Reshaping a nanobody against a cupin protein

The starting design is a nanobody modelled against a cupin domain-containing protein from Mesoaciditogaceae, and it makes contact through its CDR2 and CDR3 loops. All structures and outcomes here are computed predictions, untested in the laboratory.

Target sequence: MSEVGSHENVIPEIIDDGKVARGVEKRVLIGPKNDAPNYIMRHFRIFSGGFTPDHSHPWEHEVYILKGSGTLKTSEGKKAFKAGDYVFVKPDEKHQFINDSKEALEFICVIPKYGQ

Starting nanobody: QVQLQESGGGLVQAGGSLTLSCAVSGLTDSIVIVGWFRQAPGKEREFVAAIYVIVDATYYTDSVKGRFTISRDNAKNTVFLQMNSLKPEDTAVYYCAAQRPSGFSVYDYPEQYNYWGQGTQVTVSS

Residues are numbered sequentially along each chain, not by an antibody scheme. In CDR3, Phe104 sits in a pocket formed by the target's Ile15, Ala21, Val24, Phe44, Thr52, Pro53 and His55. Beside it, the backbone of Gly103 hydrogen-bonds to target Glu13 and Lys26. CDR2 covers the target loop running from His57 to Trp59 and reaches target Tyr114. Each step makes substitutions in the baseline, the best nanobody so far.

The first step, Y52F/I54N/Y107R, improves predicted binding. Phe52 keeps the old tyrosine's contacts with target Pro58 and Trp59 and adds His57. Asn54 rests on target Tyr114, as isoleucine did, but also hydrogen-bonds to its backbone. Where Tyr107 only grazed target Ser56, Arg107 hydrogen-bonds to its side chain and backbone. These polar partnerships plausibly help, though their separate effects are unknown. This becomes the baseline.

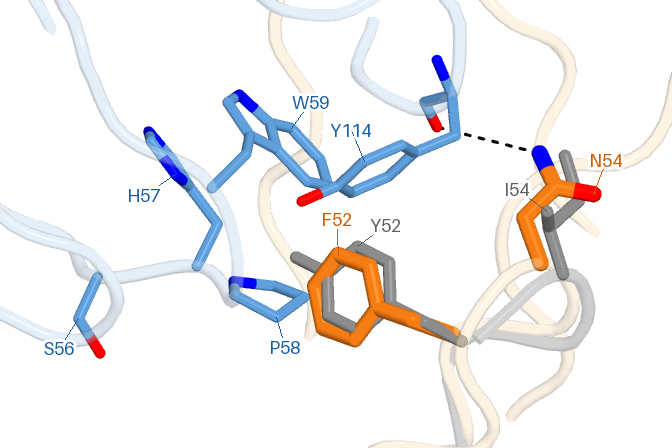
Y52F and I54N near target His57, Pro58, Trp59 and Tyr114, with old side chains gray, new ones orange and target residues blue. Dashes in these pictures mark polar contacts in a single prediction; some don't hold up in repeat predictions, and the text doesn't count them.

With F52L, predicted binding falls sharply, and the model cannot place the nanobody with confidence. Phe52 lay against the rings of target His57, Pro58 and Trp59. Leucine is also hydrophobic, so the loss suggests that this patch needs a broad, flat face. Phenylalanine stays.

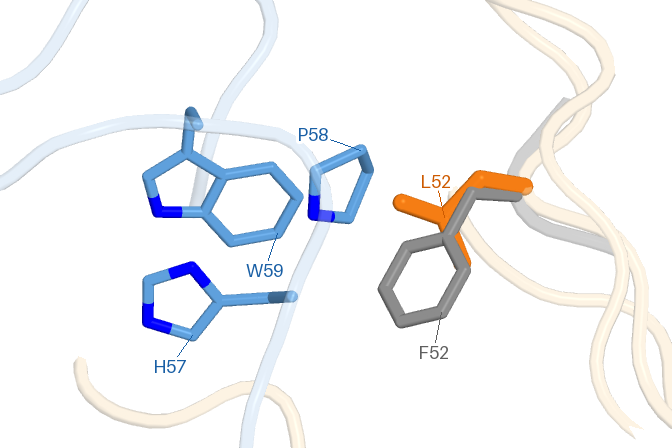
F52L, laid onto the earlier design's pose, beside target His57, Pro58 and Trp59.

G103S is far inferior by the score and yields no reliable complex. Glycine brings the binder's backbone close to target Glu13 and Lys26. Even a small side chain may crowd that spot or disfavor the turn the loop makes there.

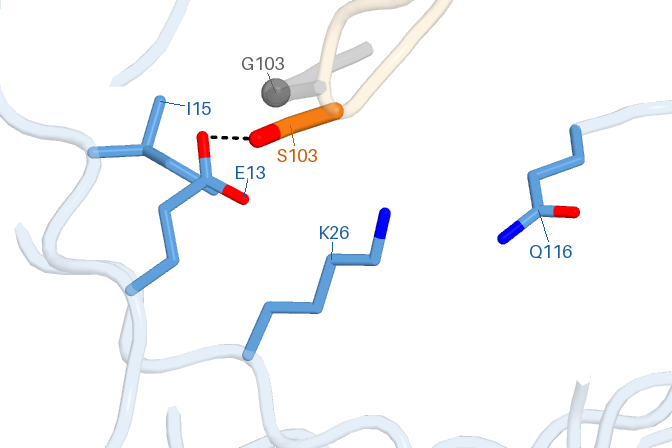
G103S near target Glu13, Ile15, Lys26 and Gln116.

Next comes D29S/V32L/S105P, which is superior by the score. Position 29 has no lasting target contact before or after. The longer Leu32 brings CDR1 into the interface, reaching target Trp59 and Gly115 where valine made no steady contact. Pro105 keeps serine's backbone hydrogen bond to target His55 and its contact with Trp59, and adds packing against His55 and His57. Its ring may also steady the loop. All three substitutions join the baseline.

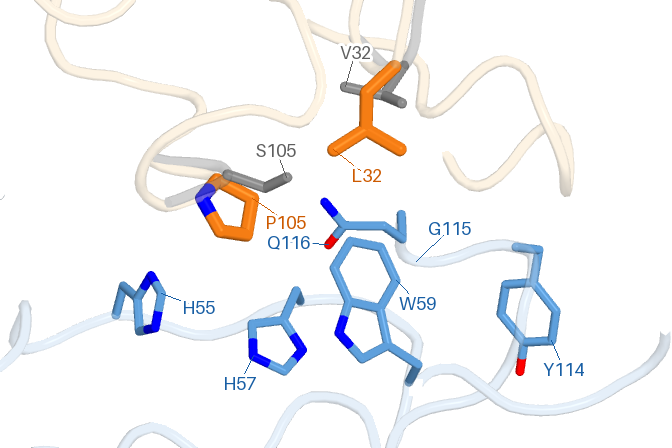
S105P and V32L near target His55, His57, Trp59 and Gly115.

G103P/F104Y/V106A greatly reduces predicted binding, leaving the pose uncertain. Proline removes the backbone NH at position 103, tyrosine adds a hydroxyl to the pocket-filling ring, and alanine shortens a side chain that rested on target Pro53. Given the serine result, losing glycine could be enough, so this says little about the other two.

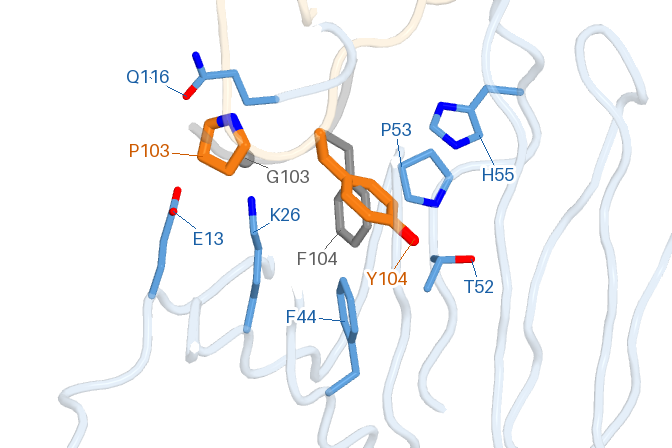
F104Y and G103P among target Glu13, Lys26, Phe44, Pro53 and His55.

For N54H/Y59V/S102G, the score is much worse, and no dependable pose emerges. The binder's Tyr59 had touched target Pro58 and hydrogen-bonded to Asp92, a bond valine cannot make. Asn54's bond to target Tyr114 is also at risk, while Ser102 had only brushed the target. The damage cannot be pinned on one substitution.

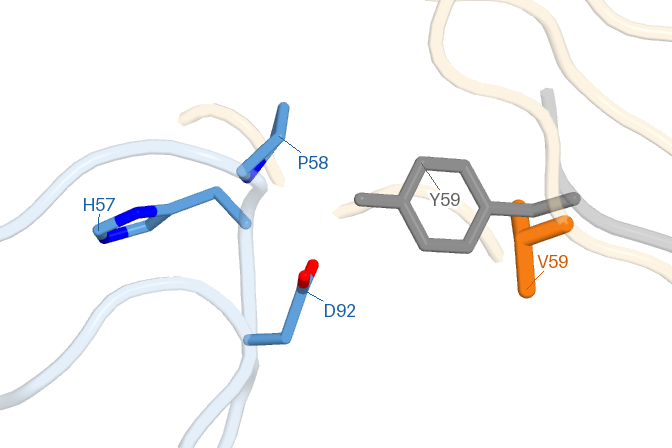
Y59V beside target His57, Pro58 and Asp92.

Y109N reduces predicted binding. The tyrosine ring lay against target Val20, which the shorter, polar asparagine hardly reaches. Covering this hydrophobic side chain appears worthwhile, and Tyr109 is kept.

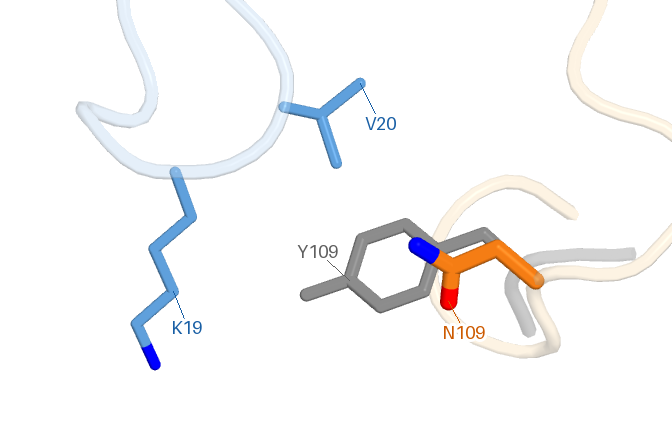
Y109N next to target Lys19 and Val20.

G103N proves far inferior by the score, with no convincing placement on the target. Asparagine often tolerates backbone shapes typical of glycine, so its failure alongside serine suggests that room near target Glu13 and Lys26 is at least part of the problem.

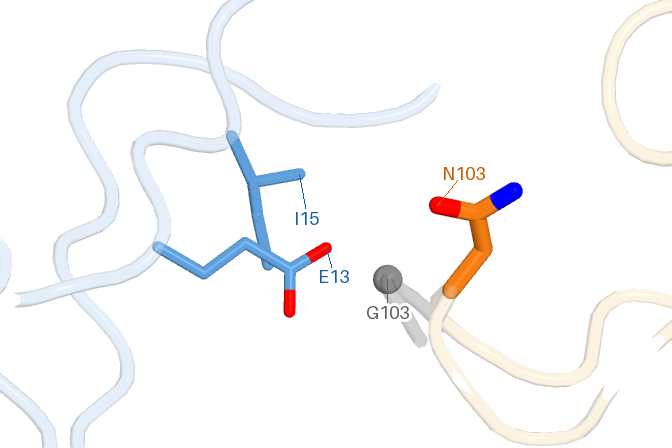
G103N near target Glu13 and Ile15.

Under L32K/F104S/P105S, predicted binding drops steeply. Lys32 still touches target Trp59 and gains a hydrogen bond to the backbone of Gly115. Ser104, however, leaves the pocket mostly empty, just skimming target Pro53 and His55. Ser105 gives up proline's packing on the two histidines, and Gly103 loses its bond to target Lys26. The vacated pocket is probably the largest cost.

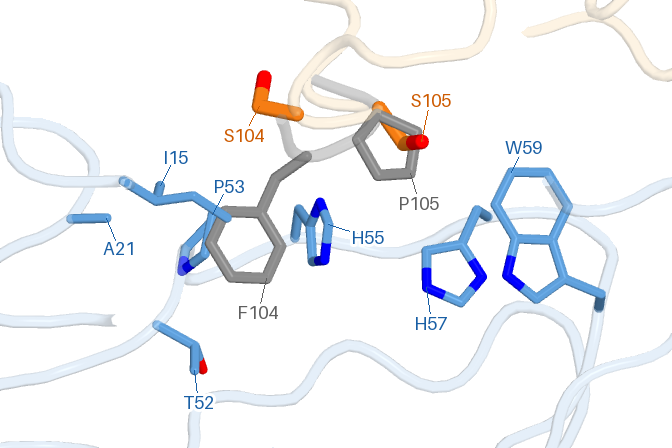
F104S and P105S with target Ile15, Ala21, Pro53, His55, His57 and Trp59.

P105I on its own is much inferior by the score. Isoleucine retains the backbone bond to target His55 and the contact with Trp59, but stops packing against His55 and His57. The effects spread: Leu32 leaves target Trp59, and Asn54 loses its bond to Tyr114. Proline's compact ring seems to fit here in a way that branched hydrophobic bulk does not.

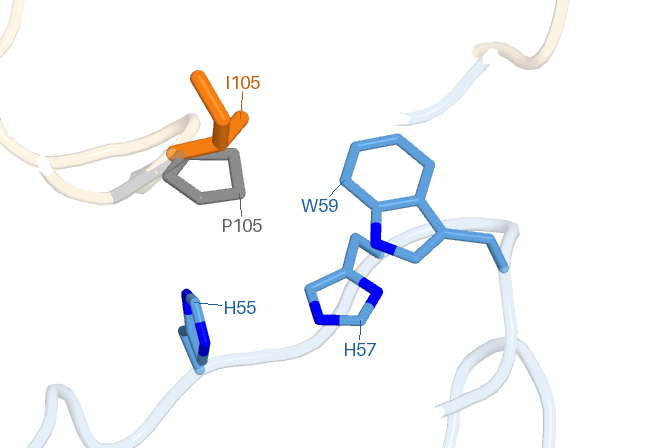
P105I against target His55, His57 and Trp59.

Predicted binding is reduced by S102G/F104L/Y109R. Gly102, like serine, makes only glancing contact. Leu104 holds on to target Ile15, Phe44, Thr52 and Pro53 but misses Ala21, Val24 and His55. Arg109 trades the packing on target Val20 for a positive charge near Lys19. Both incomplete pocket filling and charge repulsion could contribute, and the baseline stands.

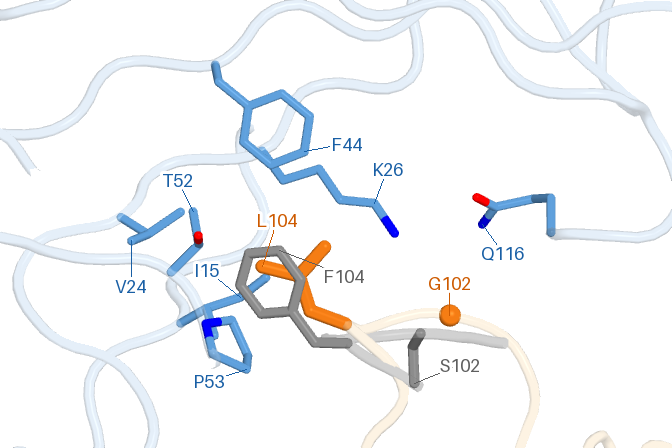
F104L and S102G near target Ile15, Val24, Lys26, Phe44 and Pro53.

F52Y, which restores the original residue, is superior by the score and becomes the baseline. Tyrosine touches the same target His57, Pro58 and Trp59, while Phe104 and Pro105 actually lose some histidine packing, so the contacts do not explain the gain. The result does suggest that the first step succeeded through its other substitutions.

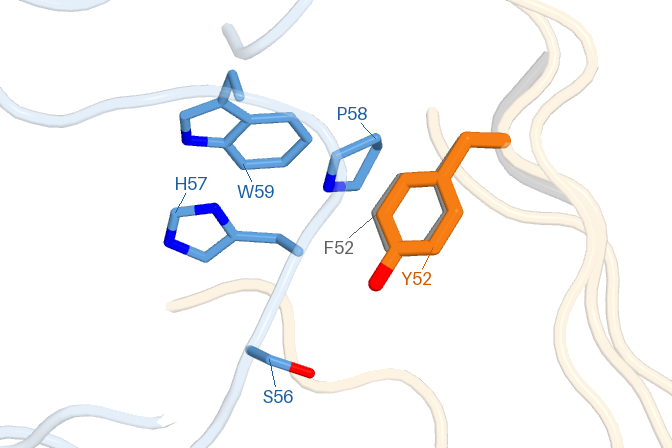
F52Y beside target Ser56, His57, Pro58 and Trp59.

L32R/Y52M/Y59N brings a large reduction in predicted binding. Arg32 only skirts target Gly115, where leucine sat snugly. Met52 loses target His57, and Asn59 no longer holds Pro58 or Asp92. Neighboring Asn54 and Val55 shed contacts too, as though CDR2 loosens without its two tyrosines.

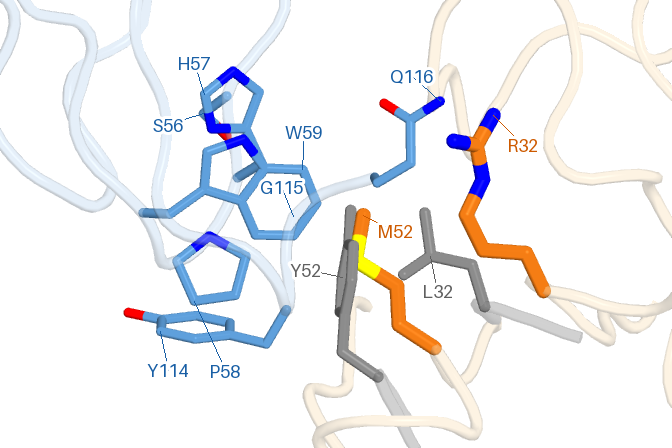
Y52M and L32R near target His57, Pro58, Trp59, Gly115 and Gln116.

By the score, Y52W/P101G/F104D is far inferior. Trp52 preserves tyrosine's contacts, but Gly101 nearly lets go of target Gln116. Asp104 exchanges the pocket packing for salt bridges to target Lys26 and Arg42, and Gly103 loses its bonds to Glu13 and Lys26. The new charge pairs apparently cannot make up for a buried aromatic ring and the other lost contacts.

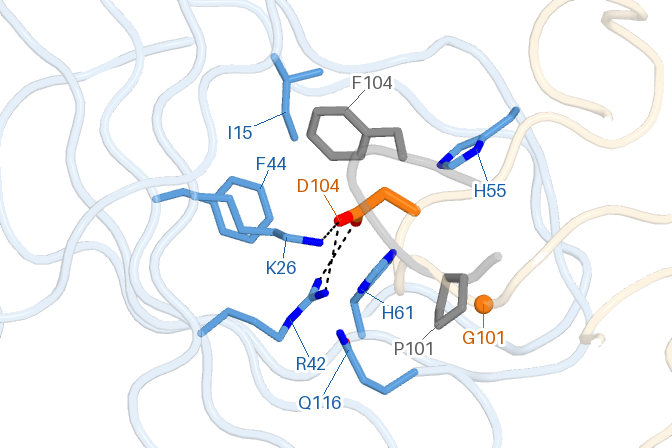
F104D and P101G near target Ile15, Lys26, Arg42, Phe44 and Gln116.

N54I/V106P/R107I leaves predicted binding greatly reduced and the complex without a trustworthy pose. The isoleucines cannot make the side-chain hydrogen bonds that asparagine and arginine offer near target Tyr114 and Ser56. Replacing Val106, which lay on target Pro53, also puts two prolines in a row and may distort CDR3. The starting design tolerated Ile54, so it is unlikely to be the sole cause.

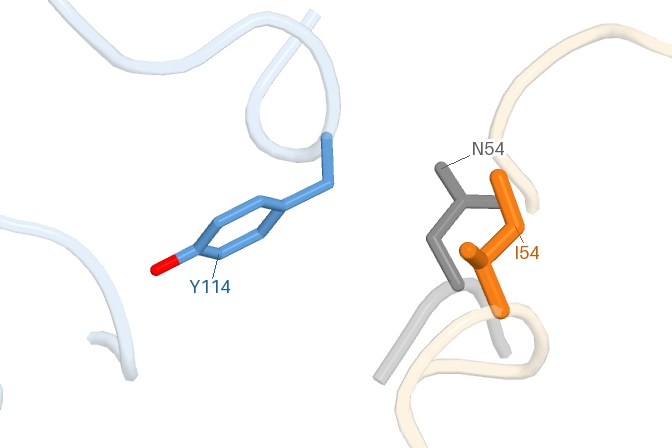
N54I, laid onto the earlier design's pose, beside target Tyr114.

The best design overall is the baseline reached with F52Y. It carries D29S/V32L/I54N/S105P/Y107R relative to the start, is far superior by the score, and has a confidently predicted interface.

Final nanobody: QVQLQESGGGLVQAGGSLTLSCAVSGLTSSILIVGWFRQAPGKEREFVAAIYVNVDATYYTDSVKGRFTISRDNAKNTVFLQMNSLKPEDTAVYYCAAQRPSGFPVRDYPEQYNYWGQGTQVTVSS

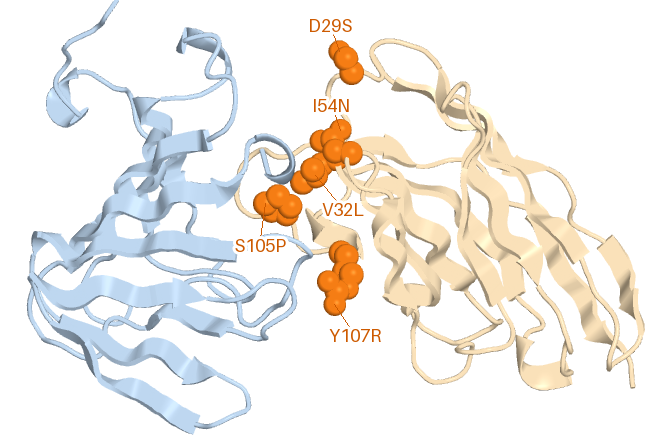
The final complex, with the target pale blue, the binder pale orange and side chains that differ from the start as orange spheres.

The predictions favor a binder built around the CDR3 segment Gly103, Phe104 and Pro105: no side chain beside target Glu13 and Lys26, a nonpolar aromatic ring in the pocket, and a compact proline by target His55. They also favor an aromatic at binder position 52 against the target's His57 to Trp59 loop, with tyrosine ahead of phenylalanine, and Tyr109 over target Val20.

Support is less direct for the binder's Leu32 at target Gly115 and for the hydrogen bonds from Asn54, Tyr59 and Arg107 to target Tyr114, Asp92 and Ser56, since these positions only changed in groups. Binder Glu111 pairs with target Lys19 but was never varied. The predictions argue against any side chain at 103, leucine at 52 and isoleucine at 105, and, more tentatively, against small or charged residues in the pocket and positive charge near target Lys19.